Client: The target is a bacterial DUF952 domain-containing protein: MILHITTHKEWEKAQAEGAYMAPSLKKEGFIHCSTSEQAIDTANHIFKGQHGLAILCIDETRLTSKLIYEKPISVGQHKPSNDKLFPHIYGAINLAAVIKVVDFPANEEGFFVLPQEIIL

The starting minibinder is: QAYLDLVDEVSARQLEYAVDAFLYMNGYNVEGETEDEDDRRIVSAASRLFDAIEGGRSRDTIKRRFADLADVLRSVDEDLYEDFIDFVEDQRQ

Structure prediction before any mutation:
């Protein structure tokens, strides 16, 4: 299972359109994903203080687009700081591959922890 | 123009975080090299905004730099600009 951090608005748009197409897809040709171990570090460096976030929980075996584990690239103000590989989906995410959608609120300090719905 | 009132309604730090998150979600590399002219214009405008915020410049300077970034985004892609404004507005809370 891999995770994708997005907004509820983007998820609602995907349900109306019949597939999820992250904004990065047009420019980079792939959708940024993470393992559960990677997602919180990403959230706290990139999405600190942001509202309206959701996590898409993705079953890799149901994907119709190609999944590649590769080195992250610099995006926004972030540079990769480790050698871990990140899952990238080269194309839209078919809705059947999204097995769970979890609300992802920041705490009062604007930081994130992994939601219990994902752990269990 | 209406979005400039938004700049008065959020902290400079929150504005920086929102802009940085938006650029990440749309695949823009603010600190990397790029060969694309439109990418360079967006990255340059964002960097000037970030420098003004981090340097503690006046609210009027920050508003001007935010407007410059919005104008560049609009010149590149009208839909990208609309998504930018909507995203930043959603973060007022």
């Amino acid at each position: 299972m891999i995770l994708h951090i997005t907004t509820h608005k983007e998820w609602e748009k995907a349900q109306a359109e019949g597939a999820y197409m992250a904004p990065s897809l047009k420019k980079e040709g792939f959708i940024h994903c993470s393992t559960s171990e990677q997602a919180i570090d990403t959230a706290n460096h990139i999405f600190k203080g942001q509202h309206g976030l959701a996590i898409l929980c993705i079953d890799e075996t149901r994907l119709t687009s190609k999944l590649i584990y590769e080195k992250p690239i610099s995006v926004g103000q972030h540079k990769p700081s480790n050698d871990k590989l990140f899952p990238h989906i080269y194309g839209a995410i078919n809705l059947a591959a999204v097995i769970k959608v979890v609300d992802f609120p920041a705490n009062e300090e604007g930081f994130f922890v992994l939601p219990q719905e994902i752990i269990l | 123009q209406a979005y400039l009132d938004l700049v008065d309604e959020v902290s400079a730090r929150q504005l920086e975080y929102a802009v940085d998150a938006f650029l990440y979600m749309n695949g823009y590399n603010v600190e990397g090299e790029t060969e694309d002219e439109d990418d360079r214009r967006i990255v340059s405008a964002a960097s000037r905004l970030f420098d003004a915020i981090e340097g503690g410049r006046s609210r009027d300077t920050i508003k001007r730099r935010f407007a410059d970034l919005a104008d560049v985004l609009r010149s590149v892609d009208e839909d990208l600009y609309e998504d930018f404004i909507d995203f930043v507005e959603d973060q007022r809370q």

Where do they meet?

Consultant: Every structure and outcome here is computed, with nothing measured in a lab. The site is mostly loops. The binder's second helix sets Tyr24 against target His32, Ile46, Phe47 and Val75, and the following binder loop runs along target Ser74 to Lys79. Binder Asp39 and Asp90 form salt bridges with target Lys27 and Lys9, respectively.

Client: What does E31Y do?

Consultant: Predicted binding is unchanged. Binder loop residue Glu31 only grazes target Gly76, Gln77 and Lys79, while tyrosine rests on Gln77 and Lys79 and hydrogen-bonds to the Gln77 backbone. The closer contact brings no clear gain, so the starting design remains the current lead.

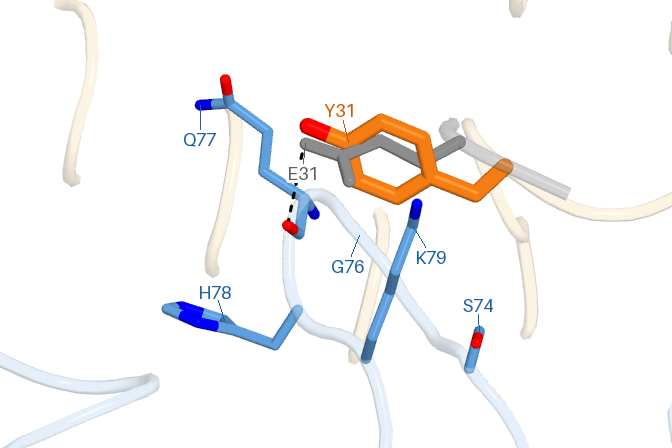
E31Y, with the old side chain gray, the new one orange, and target residues including Gln77 and Lys79 blue. In every panel, a dashed line is a polar contact in that particular model; only those that persist from model to model count as bonds in the text.

Client: And Y24N?

Consultant: This candidate is predicted to bind far worse. It has no reliable placement, but small, polar asparagine probably cannot cover the largely hydrophobic target patch around Ile46, Phe47 and Val75 as the ring does.

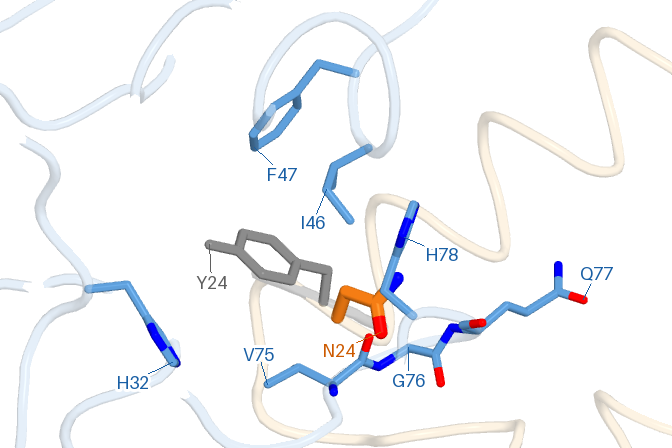
Y24N laid onto the earlier design's pose, near target His32, Ile46, Phe47 and Val75.

Client: What about A21G, Y28F and E31D together?

Consultant: They score far below the current lead. Beforehand, binder Ala21 sits against target Phe47 and Gln50, and binder Tyr28 against target Lys27; the new arrangement is uncertain. Glycine may lose packing and loosen the helix, but the lost hydroxyl at 28 or shorter acid at 31 could also matter.

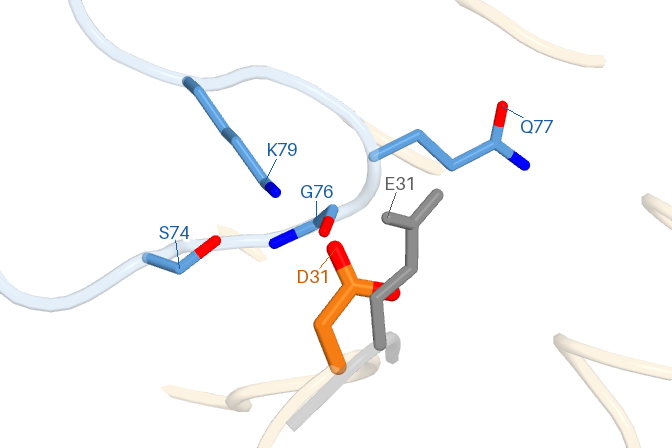
E31D beside target Gly76, Gln77 and Lys79.

Client: N26D with D90N?

Consultant: The modelled interaction gets weaker, with no dependable pose. Binder Asn26 only skims target Pro23, Ser24 and Lys27, while binder Asp90 pairs with target Lys9. Neutralizing that acid is a plausible cost, though neither replacement is isolated.

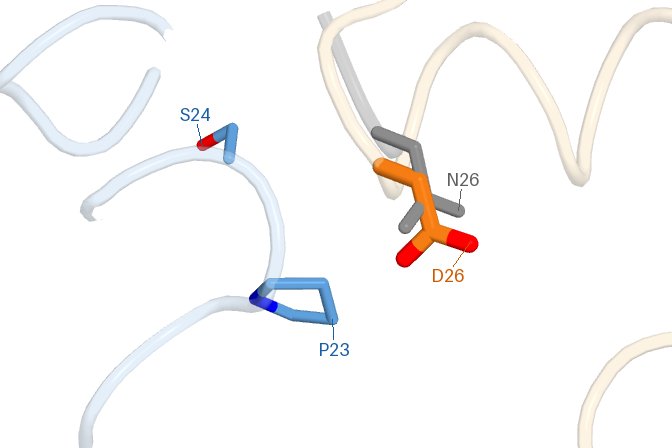
N26D near target Pro23 and Ser24.

Client: How do E16Q and Q91S fare?

Consultant: They score about level with the current lead. Binder position 16 loses a faint touch on target Gln77. In the fifth helix, binder Gln91 leans on target Gln50 and bonds to the His51 backbone; serine instead hydrogen-bonds to Gln50, perhaps an even trade.

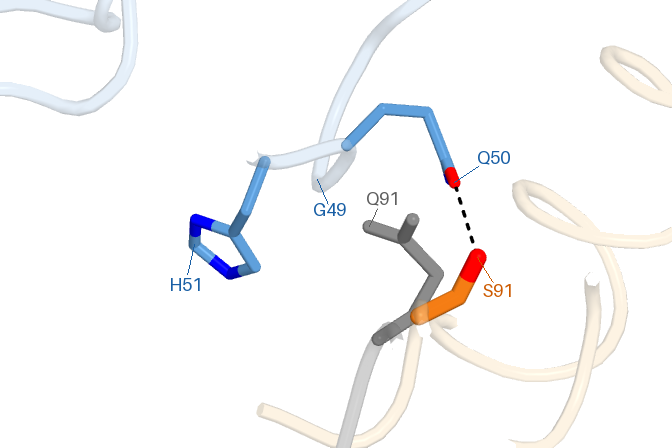
Q91S with target Gly49, Gln50 and His51.

Client: And N26Y?

Consultant: It is predicted to bind better and becomes the current lead. Where asparagine hardly reaches the target from the second helix, tyrosine lies against target Pro23. Aromatic rings stack well on proline, which likely explains the gain.

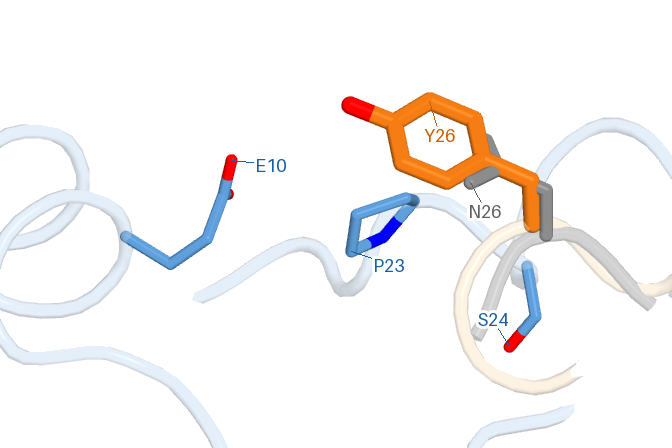
N26Y near target Glu10, Pro23 and Ser24.

Client: What about A18E with Y24R?

Consultant: Predicted binding is about the same, so neither is kept. Binder position 18 grazes target Gln50 either way. Of the ring's target partners, binder Arg24 retains only Ile46, perhaps through its long aliphatic stem. Binder Ala21 and Asn29 also stop packing against target Phe47 and Ser74. The contacts don't explain why this costs so little.

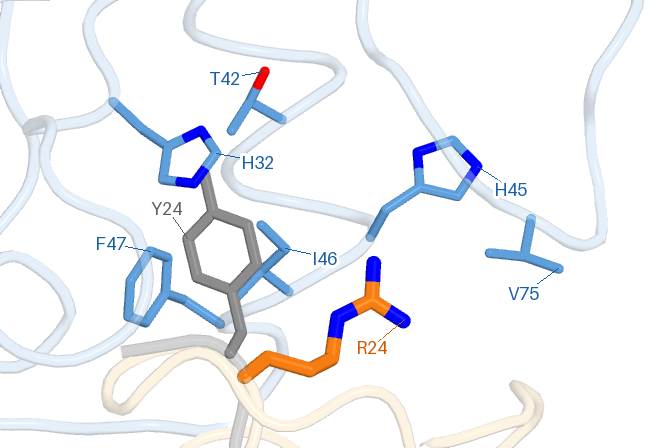
Y24R among target His32, Ile46, Phe47 and Val75.

Client: Y17L?

Consultant: That replacement is computed to be unfavorable. In the second helix, binder Tyr17 lies along target Lys48, whereas leucine only brushes target Ile46, Lys48 and Gln50. A greasy side chain with little to pack against may suit this polar edge poorly.

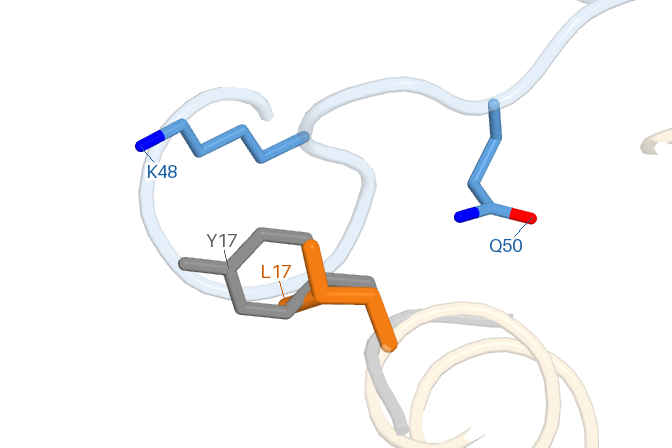
Y17L beside target Lys48 and Gln50.

Client: What happens with I42V?

Consultant: The prediction hardly moves. Neither side chain at this position in the binder's third helix makes lasting contact with the target.

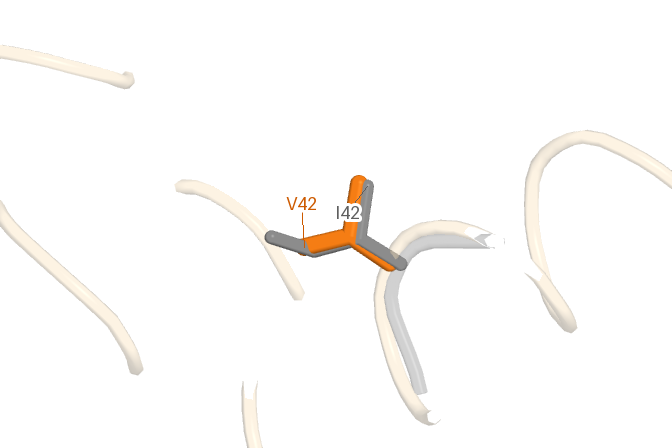
I42V, with no target residue close enough to draw.

Client: And Y17N?

Consultant: Predicted binding is unchanged, and tyrosine stays. Asparagine gives up the packing on target Lys48 and makes the same glancing contacts as leucine. Lost packing alone therefore seems not to explain leucine's result; a polar side chain may simply be more comfortable here.

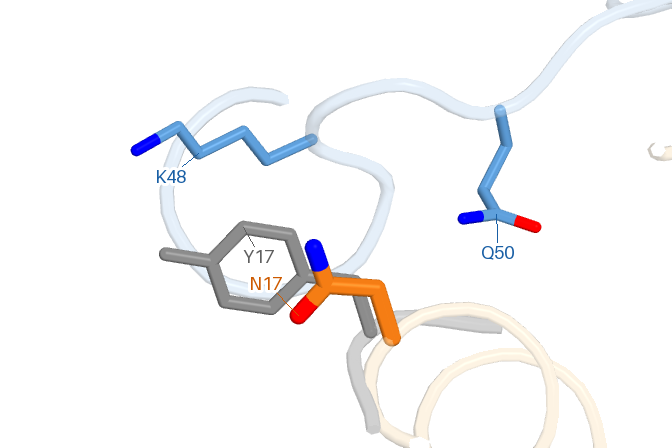
Y17N beside target Lys48 and Gln50.

Client: What about Y24Q, D39E and E54A?

Consultant: This candidate roughly ties with the current lead and is not kept. Binder Gln24 holds only target Ile46, and binder Ala21 and Asn29 lose packing as they do with arginine. Binder Glu39 keeps the salt bridge to target Lys27 and adds packing, while binder Gly27 gains a backbone hydrogen bond to that lysine. Binder position 54 loses a faint touch on target Gln77. Gains may offset losses.

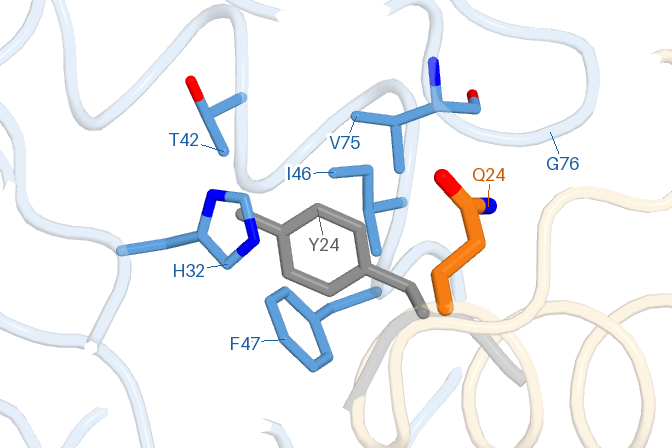
Y24Q among target His32, Ile46, Phe47 and Val75.

Client: D20N, Y26N and N29D?

Consultant: Predicted binding is reduced. Binder position 20 loses its packing and backbone bond to target Gln77, and just grazes target His45 and Ile46. Binder Asn26 gives up the ring's contact with target Pro23, and binder Asp29 lets go of target Ser74. Any of these losses could contribute.

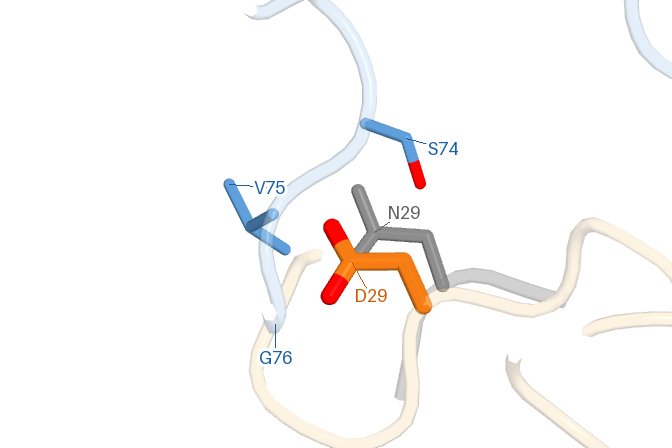
N29D near target Ser74, Val75 and Gly76.

Client: How does E31Q do?

Consultant: It is computed to be neutral. Glutamine settles against target Gln77 and hydrogen-bonds to its backbone, where glutamate makes only passing contact. As with tyrosine earlier, that alone does not displace the current lead.

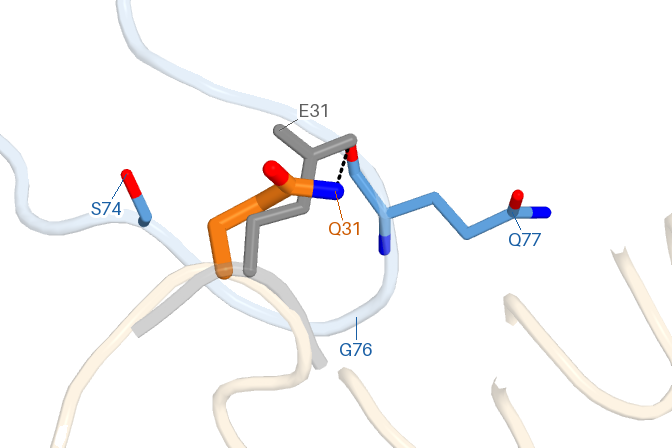
E31Q with target Ser74, Gly76 and Gln77.

Client: And Y17D with E31Y?

Consultant: The modelled interaction gets stronger, and both join Tyr26 in the current lead. Binder Asp17 only skims target Lys48 and Gln50, though its charge may suit the lysine. Binder Tyr31 rests on target Gln77 and Lys79. Elsewhere, binder Asp20 gains a hydrogen bond to target His78, and binder Val30 and Gln93 meet target Gln77 and His51, respectively. E31Y alone is neutral in the starting design, so the gain may come from Asp17 or from the combination.

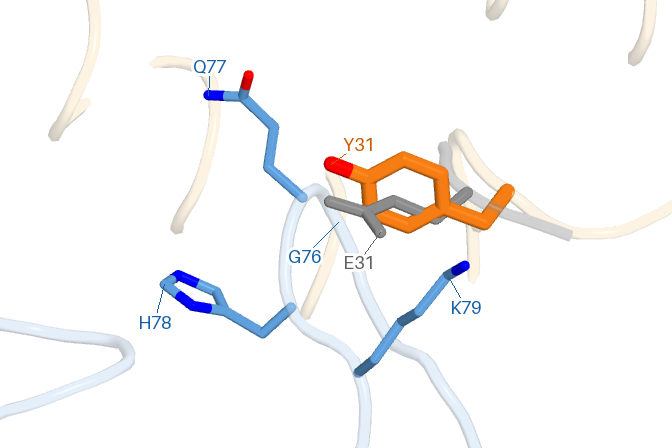
E31Y beside target Gly76, Gln77, His78 and Lys79.

Client: What about L6I, V10L and S75D?

Consultant: Predicted binding is improved, and all three carry forward. They sit in the binder's first helix, a loop and the fourth helix, with no stable target contact before or after. Binder Phe87 newly lies against target Gln50, so a subtle shift in the fold is possible, but no single replacement can be credited.

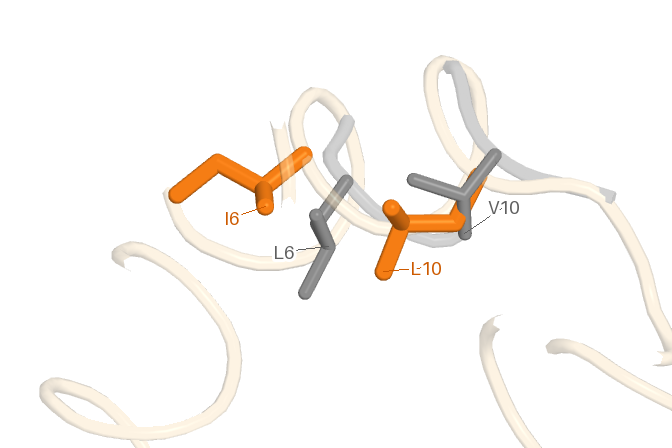
L6I and V10L, with no target residue near enough to draw.

Client: A12P, R13K and N29P?

Consultant: Together they score below the current lead. Binder position 12 stays off the target, though proline may strain its helix, and binder Lys13 keeps a positive charge near target Lys48. Binder Asn29 bonds to the target Ser74 backbone and nestles against Ser74 and Val75, which proline merely brushes. Binder Asp20 also loses its bond to target His78.

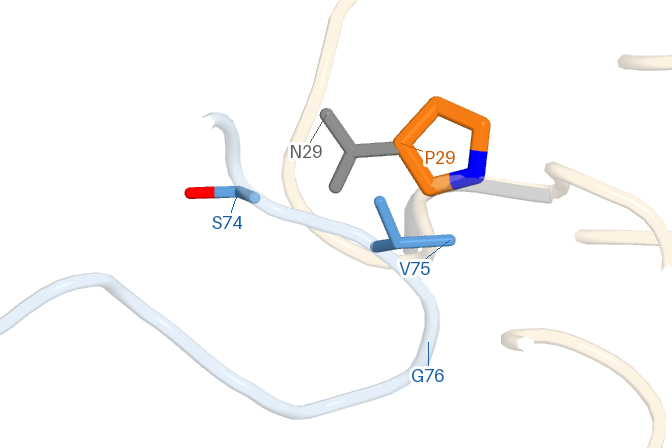
N29P near target Ser74, Val75 and Gly76.

Client: And N29P alone?

Consultant: It too is predicted to bind worse. The same hold on target Ser74 and Val75 slackens, so this replacement is enough for a setback. Proline cannot donate a hydrogen bond and restricts the backbone, either of which could disturb the loop's fit.

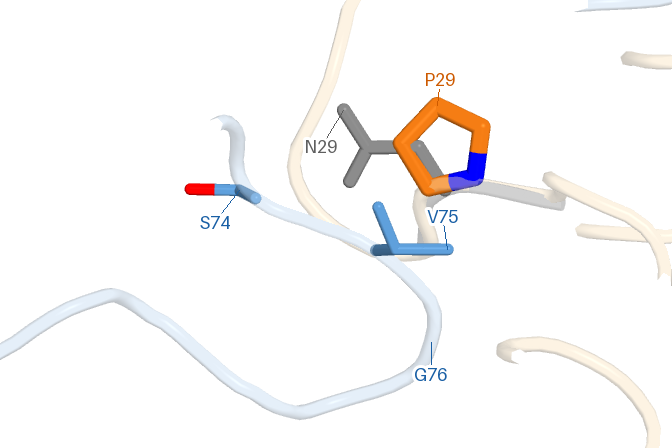
N29P with target Ser74, Val75 and Gly76.

Client: What do M25R, N29Q and Y31Q do?

Consultant: The modelled interaction gets much weaker. Binder Arg25 keeps methionine's backbone bond to target Ser24 and its contact with target Phe47, but brings charge to a hydrophobic spot. Binder Gln29 still meets target Ser74 and Val75 without the hydrogen bond, while binder Gln31 bonds to target Lys79 and the Gln77 backbone. Binder Asp20 and Phe87 lose target His78 and Gln50, respectively. The new charge and lost bonds are plausible causes that cannot be separated.

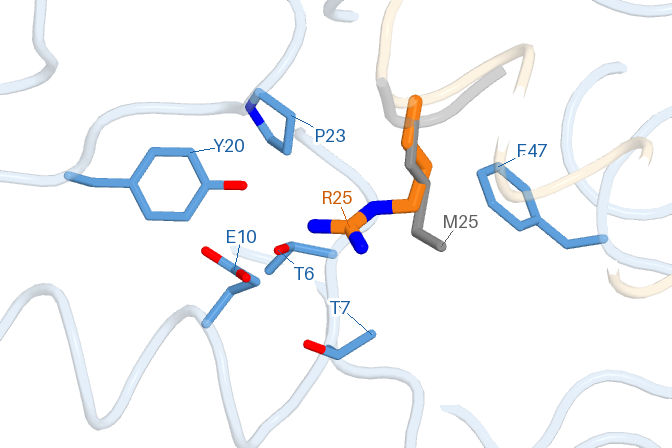
M25R near target Thr7, Glu10, Pro23 and Phe47.

Client: And F22W?

Consultant: Predicted binding is unchanged, so phenylalanine stays. Neither ring engages the target from this second-helix position. Binder Arg13 is no longer close to the like charge of target Lys48, with no evident benefit.

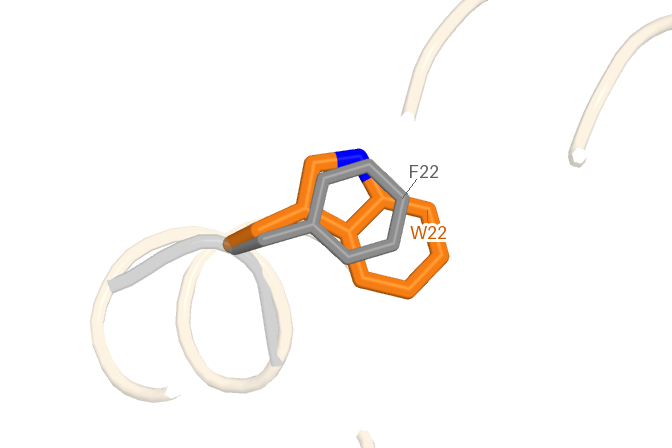
F22W, with no target residue within drawing range.

Client: Which design comes out best overall?

Consultant: The one carrying L6I, V10L, Y17D, N26Y, E31Y and S75D, which is predicted to bind far better than the start, with a confidently modelled interface: QAYLDIVDELSARQLEDAVDAFLYMYGYNVYGETEDEDDRRIVSAASRLFDAIEGGRSRDTIKRRFADLADVLRDVDEDLYEDFIDFVEDQRQ

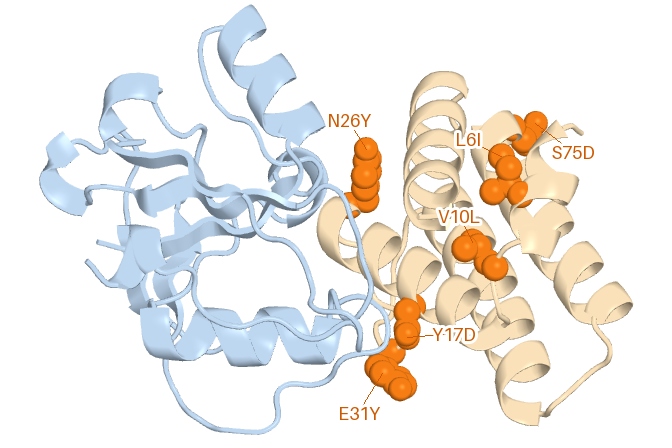
The final complex, with the target pale blue, the binder pale orange and side chains that differ from the start as orange spheres.

Client: So what does this target want from a binder?

Consultant: The predictions favor nonpolar cover around target Phe47, supplied by binder Ala21, Tyr24 and Met25, and a ring at binder position 26 against target Pro23. Arginine and glutamine are tolerated at binder position 24 alongside other replacements, so reach may matter more there than aromaticity.

Along target Ser74 to Lys79, they favor binder Asn29 and Asp20 for hydrogen bonds, with Val30 and Tyr31 for packing. The best design also keeps acids at binder positions 39 and 90, facing target Lys27 and Lys9. Binder Asp17 with Tyr31, and the three replacements away from the interface, are favorable as groups.

The predictions argue against asparagine at binder position 24, leucine at 17 and proline at 29. Glycine at 21, arginine at 25 and neutralizing binder Asp20 or Asp90 are also suspect, though only from combined replacements. Extra contacts alone do not guarantee better predicted binding.